Mutating a helical minibinder against a Clostridium HTH protein

The target is an HTH cro/C1-type domain-containing protein from Clostridium: MYINRKGVLILQKELYCYNCDKYNTVDIIKRNEIYVVKGEPIEIEVQICICEGCGEELFDKELDELNIERAFDIYRKKHELLYPEEIKAIRESYGLSQGAFSELLNWREVTLSRYEMGAVQDKDHNNTLILLRNPENMLNILERNNGILTPLKEKTLREKITQLLK

The starting design is a minibinder of 82 residues: DVEEAIEQIFDALDGDYDDPEEAAERLEEIYDSYDGDDELVNDVYDQLLKYSYILGSGEARKKQQERIKRFAKSAIAEAKRQ

Here is the predicted structure of the unmutated complex.
Amino acid sequence: MYINRKGVLILQKELYCYNCDKYNTVDIIKRNEIYVVKGEPIEIEVQICICEGCGEELFDKELDELNIERAFDIYRKKHELLYPEEIKAIRESYGLSQGAFSELLNWREVTLSRYEMGAVQDKDHNNTLILLRNPENMLNILERNNGILTPLKEKTLREKITQLLK
Amino acid sequence: DVEEAIEQIFDALDGDYDDPEEAAERLEEIYDSYDGDDELVNDVYDQLLKYSYILGSGEARKKQQERIKRFAKSAIAEAKRQ
Repeated sequence: MYINRKGVLILQKELYCYNCDKYNTVDIIKRNEIYVVKGEPIEIEVQICICEGCGEELFDKELDELNIERAFDIYRKKHELLYPEEIKAIRESYGLSQGAFSELLNWREVTLSRYEMGAVQDKDHNNTLILLRNPENMLNILERNNGILTPLKEKTLREKITQLLK
Repeated sequence: DVEEAIEQIFDALDGDYDDPEEAAERLEEIYDSYDGDDELVNDVYDQLLKYSYILGSGEARKKQQERIKRFAKSAIAEAKRQ
């Protein structure tokens, strides 16, 4: 029994068991496990699926994502890191694609994409993102990186920064 | 060919990757060579990429490696059913 991402209580489910070669009812058990996040041990209570027919641990995407998310959120809270939705909100406040935002910061686009998908960012990247909540800092970056964006993208960004500074 | 793409992604985890970025780069190389847009392949890639950030040393790493393997087994079995 668990509560999924939509807040729905799940009492019983069936999963395909590769060991039994059929769908079986699973038992959802709780236990404490240590997840290592960026080298730091984080103890969480996990929920995992066990095949009632053979006892094999089976993968359930939704439960697994919740388990990982719990570990990452404990780490983020302890280290005062931005959450993925906050990172995305900073970028979107400037109307920038992941590519354009990454180019201005001289980051690989895949790095930013990983952060927005739930990867835990390095502290130096986290500090950069926090500073970019202030539009004056984005303006400074833009002024020092003339020609990185197309003229249309640059104009659009300058208008957005002006709006945000009012 | 979905099964083949999934097996190539799974093979990226046979390496001894203690560094999360090295594991993620290997997965990205495999995924970049994939010229399809299958939802299951994308889903397998996204899940394995998330696991690369929690791969470390010791007992916690072994546990997560086993979960990655179980995820891959489930994805392959589901693909074969289709």

The site mixes nonpolar and charged surfaces. The target offers Y35, F59, I68 and F72 for packing, along with acidic E33, E57, D64 and E65 and basic R108 and R114. The binder meets it with helices 2, 3 and 4. All the complexes here are modelled, and their binding outcomes are predictions rather than measurements. Each candidate adds one mutation to the current lead, which at first is the starting design.

1. Introducing R67->A in binder helix 4 is predicted to lower binding. The arginine forms salt bridges with target E33 and E57, although it also lies near the like-charged target R31. With alanine, the model cannot place the binder reliably, which suggests that the salt bridges are worth more than any relief from repulsion. The starting design remains the current lead.

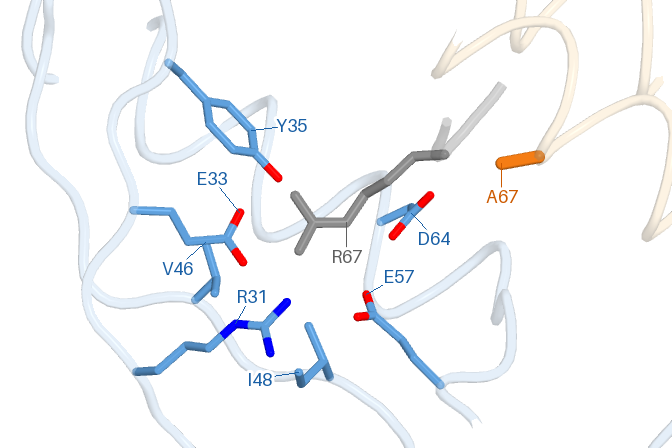
Binder R67->A, with the old side chain gray, the new one orange and target residues, including R31, E33 and E57, blue. Here and below, any dashes link polar atoms that lie close in one sampled model; the discussion ignores those that don't recur across predictions.

2. K50->L, in binder helix 3, seems to help predicted binding greatly. The lysine pairs with target E65, whereas leucine only grazes target E65, I68 and F72. Nearby, binder Q47 shifts its hydrogen bond from target E65 to D64 and settles against target F59, while binder D43 loses its salt bridge to target K61 and binder Y51 leaves target I68. A nonpolar side chain probably suits the neighbourhood of I68 and F72 better than a charge does, though the rearrangement may also contribute. L50 is carried forward.

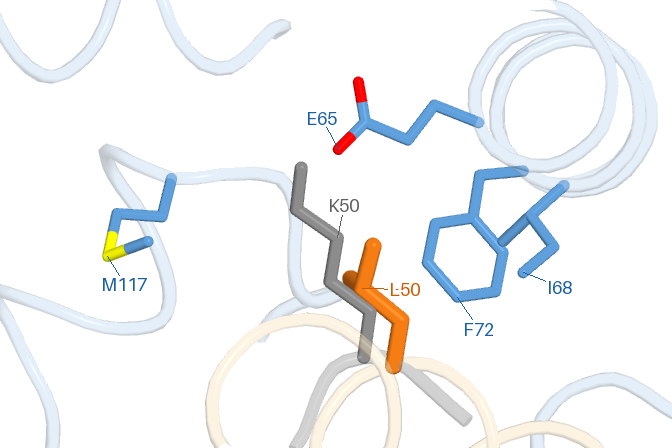
Binder K50->L beside target E65, I68, F72 and M117.

3. According to the prediction, Y53->D in helix 3 makes the binder worse at holding the target. The tyrosine rests against target F72 and A119. Aspartate trades that packing for a salt bridge with target R114, and among other shifts, binder E28 loses its bridges to target R108 and R114. The new charge pair apparently cannot repay the loss of the ring and of existing pairs. Y53 stays.

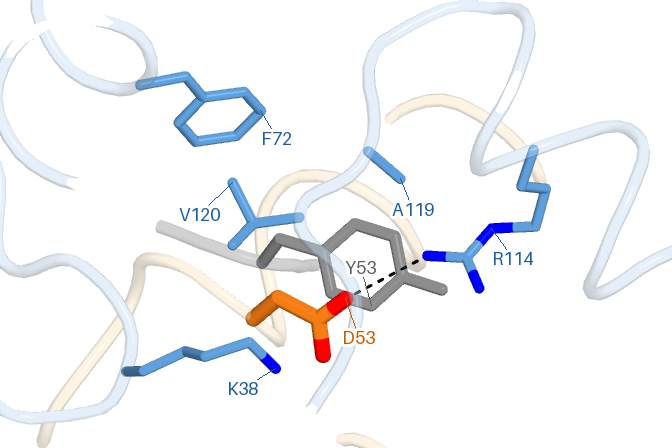
Binder Y53->D with target K38, F72, R114 and A119.

4. Predicted binding after E29->D, in binder helix 2, is on par with that of the current lead. Neither acid makes a lasting contact with the target, so shortening the side chain while keeping its charge plausibly changes little. The mutation is not kept.

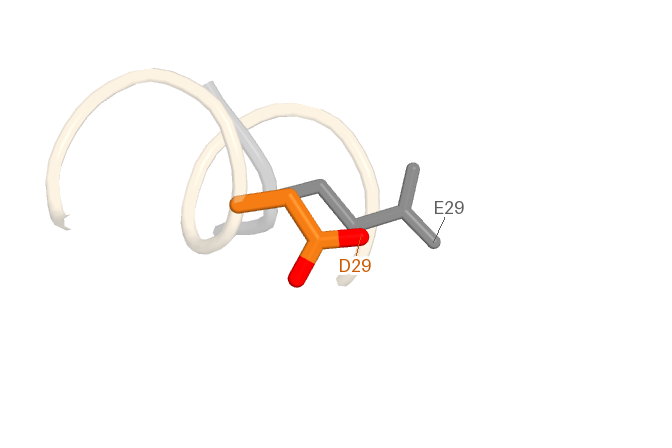
Binder E29->D, with no target residue close enough to draw.

5. I9->M, in binder helix 1, has essentially no effect on computed binding. One hydrophobic residue replaces another, and neither engages the target steadily. The position appears to tolerate the swap without profiting from it, and the current lead keeps I9.

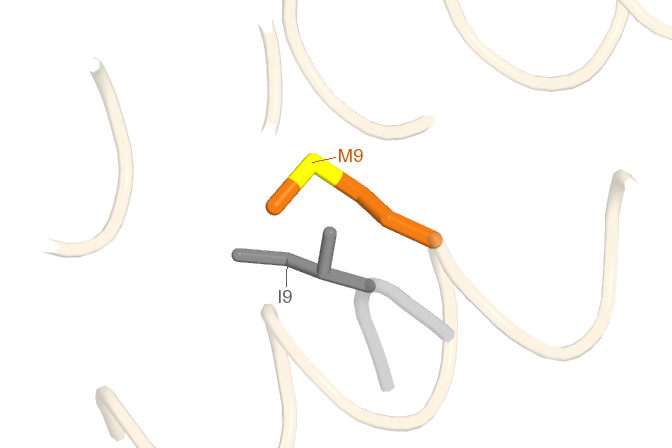
Binder I9->M, with no target residue in drawing range.

6. Introducing F71->H in binder helix 4 is expected to lower binding sharply. Phenylalanine lies against target F59, and the histidine candidate yields no dependable model of the complex. Histidine is also aromatic, but it is smaller and more polar, so it is probably a poor partner for this nonpolar ring. F71 is retained.

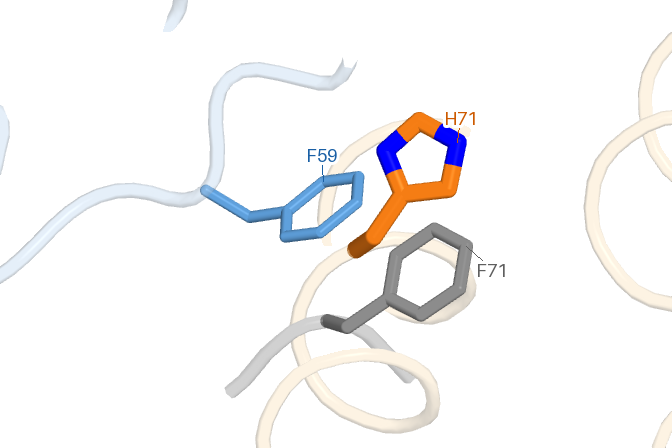
Binder F71->H next to target F59.

7. F71->E, at the same binder position, seems to hurt predicted binding badly. Again the binder's placement is uncertain, so there are no new contacts to interpret. Glutamate removes the ring that meets target F59 and brings a charge that is costly to shield from water. Together with the histidine result, this points to a need for hydrophobic packing, and the current lead is unchanged.

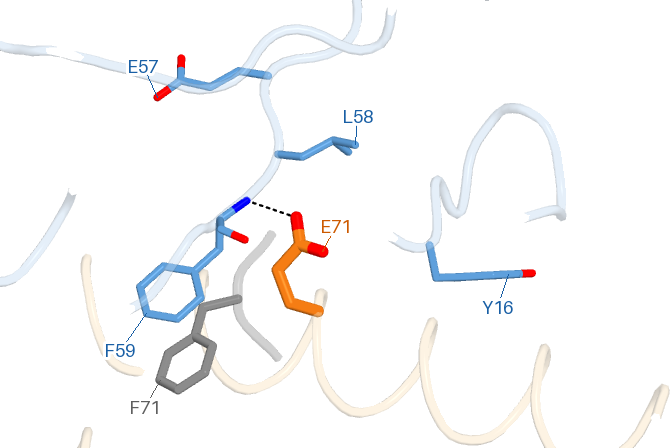
Binder F71->E with target Y16, E57, L58 and F59.

8. According to the prediction, E25->D in helix 2 makes the binder better at holding the target. Glutamate only brushes target R108, but aspartate forms salt bridges with target R108 and R114. Since the charge is the same, the gain likely comes from geometry, with the shorter side chain holding its carboxylate where the arginines can reach it. D25 joins L50 in the current lead.

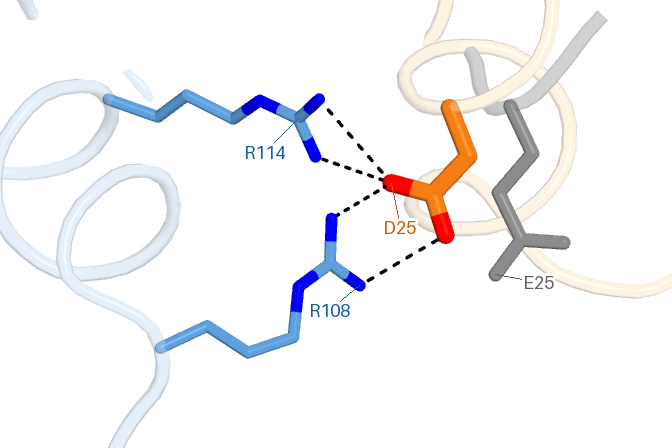
Binder E25->D with target R108 and R114.

9. Modelled binding after S57->T, in a binder loop, is about level with that of the current lead. Neither small hydroxyl residue keeps in contact with the target. Elsewhere, binder R70 picks up packing against target Y18 and a salt bridge with target E56, a reminder that added contacts need not bring a benefit. S57 stays.

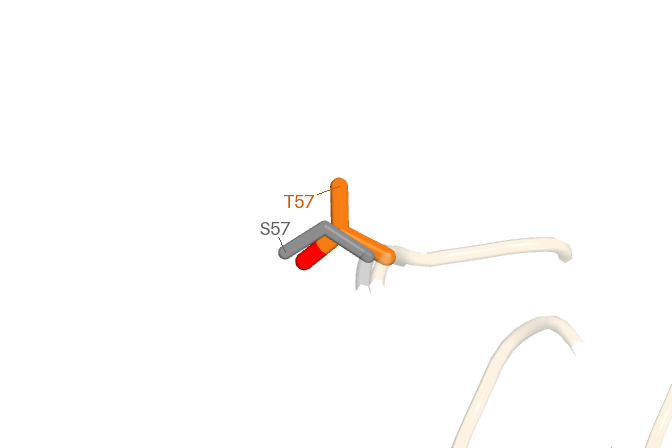
Binder S57->T, with no target residue near enough to show.

10. P20->A, in binder helix 2, greatly weakens predicted binding. Neither residue holds a steady target contact in this comparison, and the candidate even gains a salt bridge from binder E21 to target R108 and packing from binder R70 to target Y18. The contacts do not explain the loss. Proline's rigid backbone may help set the position of the helix, but that is conjecture. P20 is kept.

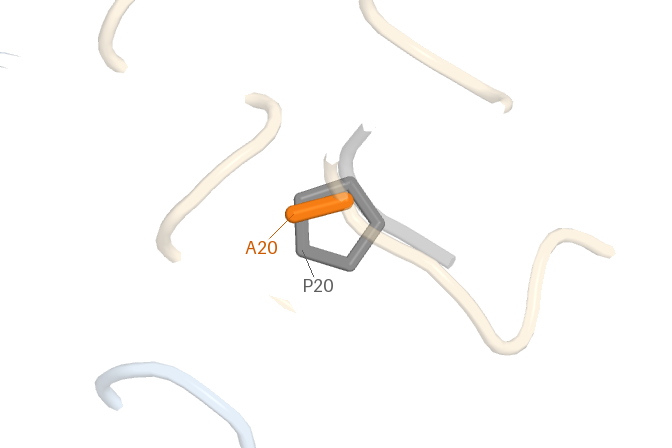
Binder P20->A, with no target residue close enough to appear.

11. Introducing Y53->D in binder helix 3, now alongside D25, is predicted to lower binding steeply. Aspartate again gives up packing against target F72 and A119 for a bridge to target R114. Meanwhile binder E21 and D25 lose their bridges to that arginine, and binder A24 loses its backbone hydrogen bond to it. Gains elsewhere, such as binder D43 pairing with target K61, do not compensate. Besides removing the ring, the mutation seems to compete for an arginine that is already well served, and it is dropped.

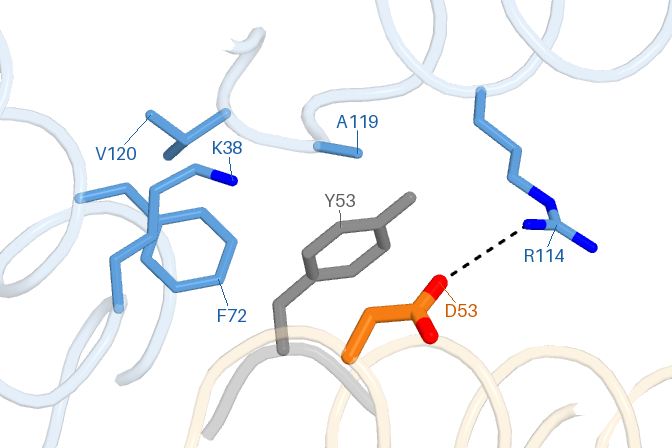
Binder Y53->D among target K38, F72, R114, A119 and V120.

12. F71->H in binder helix 4, also retried with D25 present, seems to hurt computed binding severely. This time histidine does sit against target F59, while binder Q47 loses its hydrogen bond to target D64 and binder R70 its packing against target E57. Occupying the same place is evidently not enough, probably because a polar ring offers less hydrophobic benefit. The current lead keeps F71.

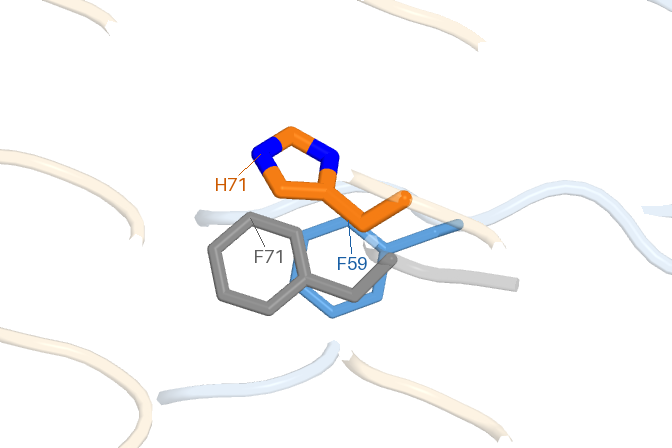
Binder F71->H and the side chain of target F59.

13. According to the prediction, the loop mutation L55->V makes the binder far worse at holding the target. Leucine makes only glancing contact with target V36, whereas valine forms backbone hydrogen bonds with the backbone of target V36 and G39. Other contacts appear too, but binder I54 comes away from target I68 and binder R70 stops packing against target E57. Valine branches close to the backbone and may reshape the loop at the expense of neighbouring packing. L55 stays.

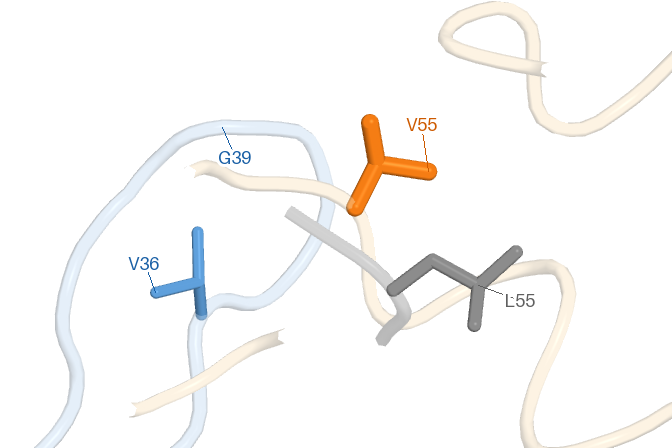
Binder L55->V with target V36 and G39.

14. Predicted binding after A60->G, in binder helix 4, is much worse than that of the current lead. Alanine's light touch on target V36 disappears. Binder I54 now reaches that valine, but binder R67 loses its hydrogen bond to target Y35 and binder A77 leaves target Y16. Glycine favors helices much less than alanine does, so a loosened helix could account for losses so far from the mutation. A60 is retained.

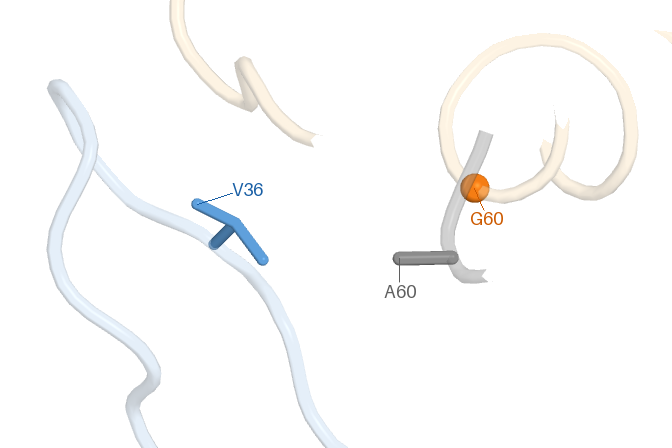
Binder A60->G near target V36.

15. Q47->H, in binder helix 3, improves predicted binding. Glutamine lies against target F59 and hydrogen bonds to target D64. Histidine preserves these contacts, adds a hydrogen bond to target E65 and packs against both acids. Binder P20 also gains contact with target K38 and binder S74 with target F59, while binder D43 leaves target K61. A ring that can both pack and donate hydrogen bonds seems well suited to this border between aromatic and acidic surfaces. H47 is carried forward.

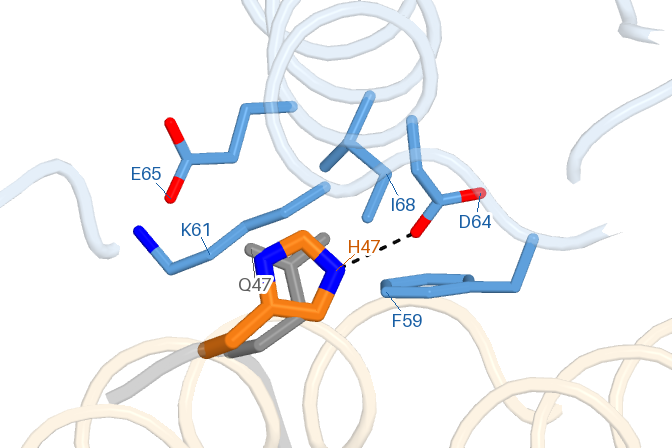
Binder Q47->H with target F59, K61, D64, E65 and I68.

The best design overall combines K50->L, E25->D and Q47->H. Its interface is modelled with confidence, and it is predicted to bind far better than the starting design: DVEEAIEQIFDALDGDYDDPEEAADRLEEIYDSYDGDDELVNDVYDHLLLYSYILGSGEARKKQQERIKRFAKSAIAEAKRQ

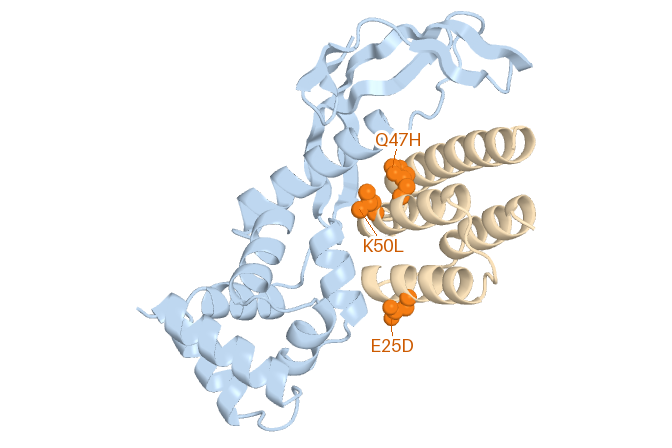
The whole final complex, with the target pale blue, the binder pale orange and the side chains that differ from the start as orange spheres.

For this target, the predictions favor hydrophobic packing supported by precisely placed polar groups. Binder L50, Y51, Y53 and I54 cover the patch around target I68 and F72, with leucine preferred over lysine at 50 and tyrosine over aspartate at 53. Target F59 favors a nonpolar ring at binder position 71. Histidine fares poorly there but well at binder position 47, where it can also hydrogen bond to target D64 and E65.

Among the charges, the predictions favor a short acid at binder position 25 facing target R108 and R114, and arginine at binder position 67 facing target E33 and E57. They argue against trading aromatic packing for another salt bridge to target R114, which binder E21, D25 and E28 already engage. They also favor keeping binder P20, L55 and A60, where even small substitutions are costly, possibly because these residues hold the contacting helices in shape.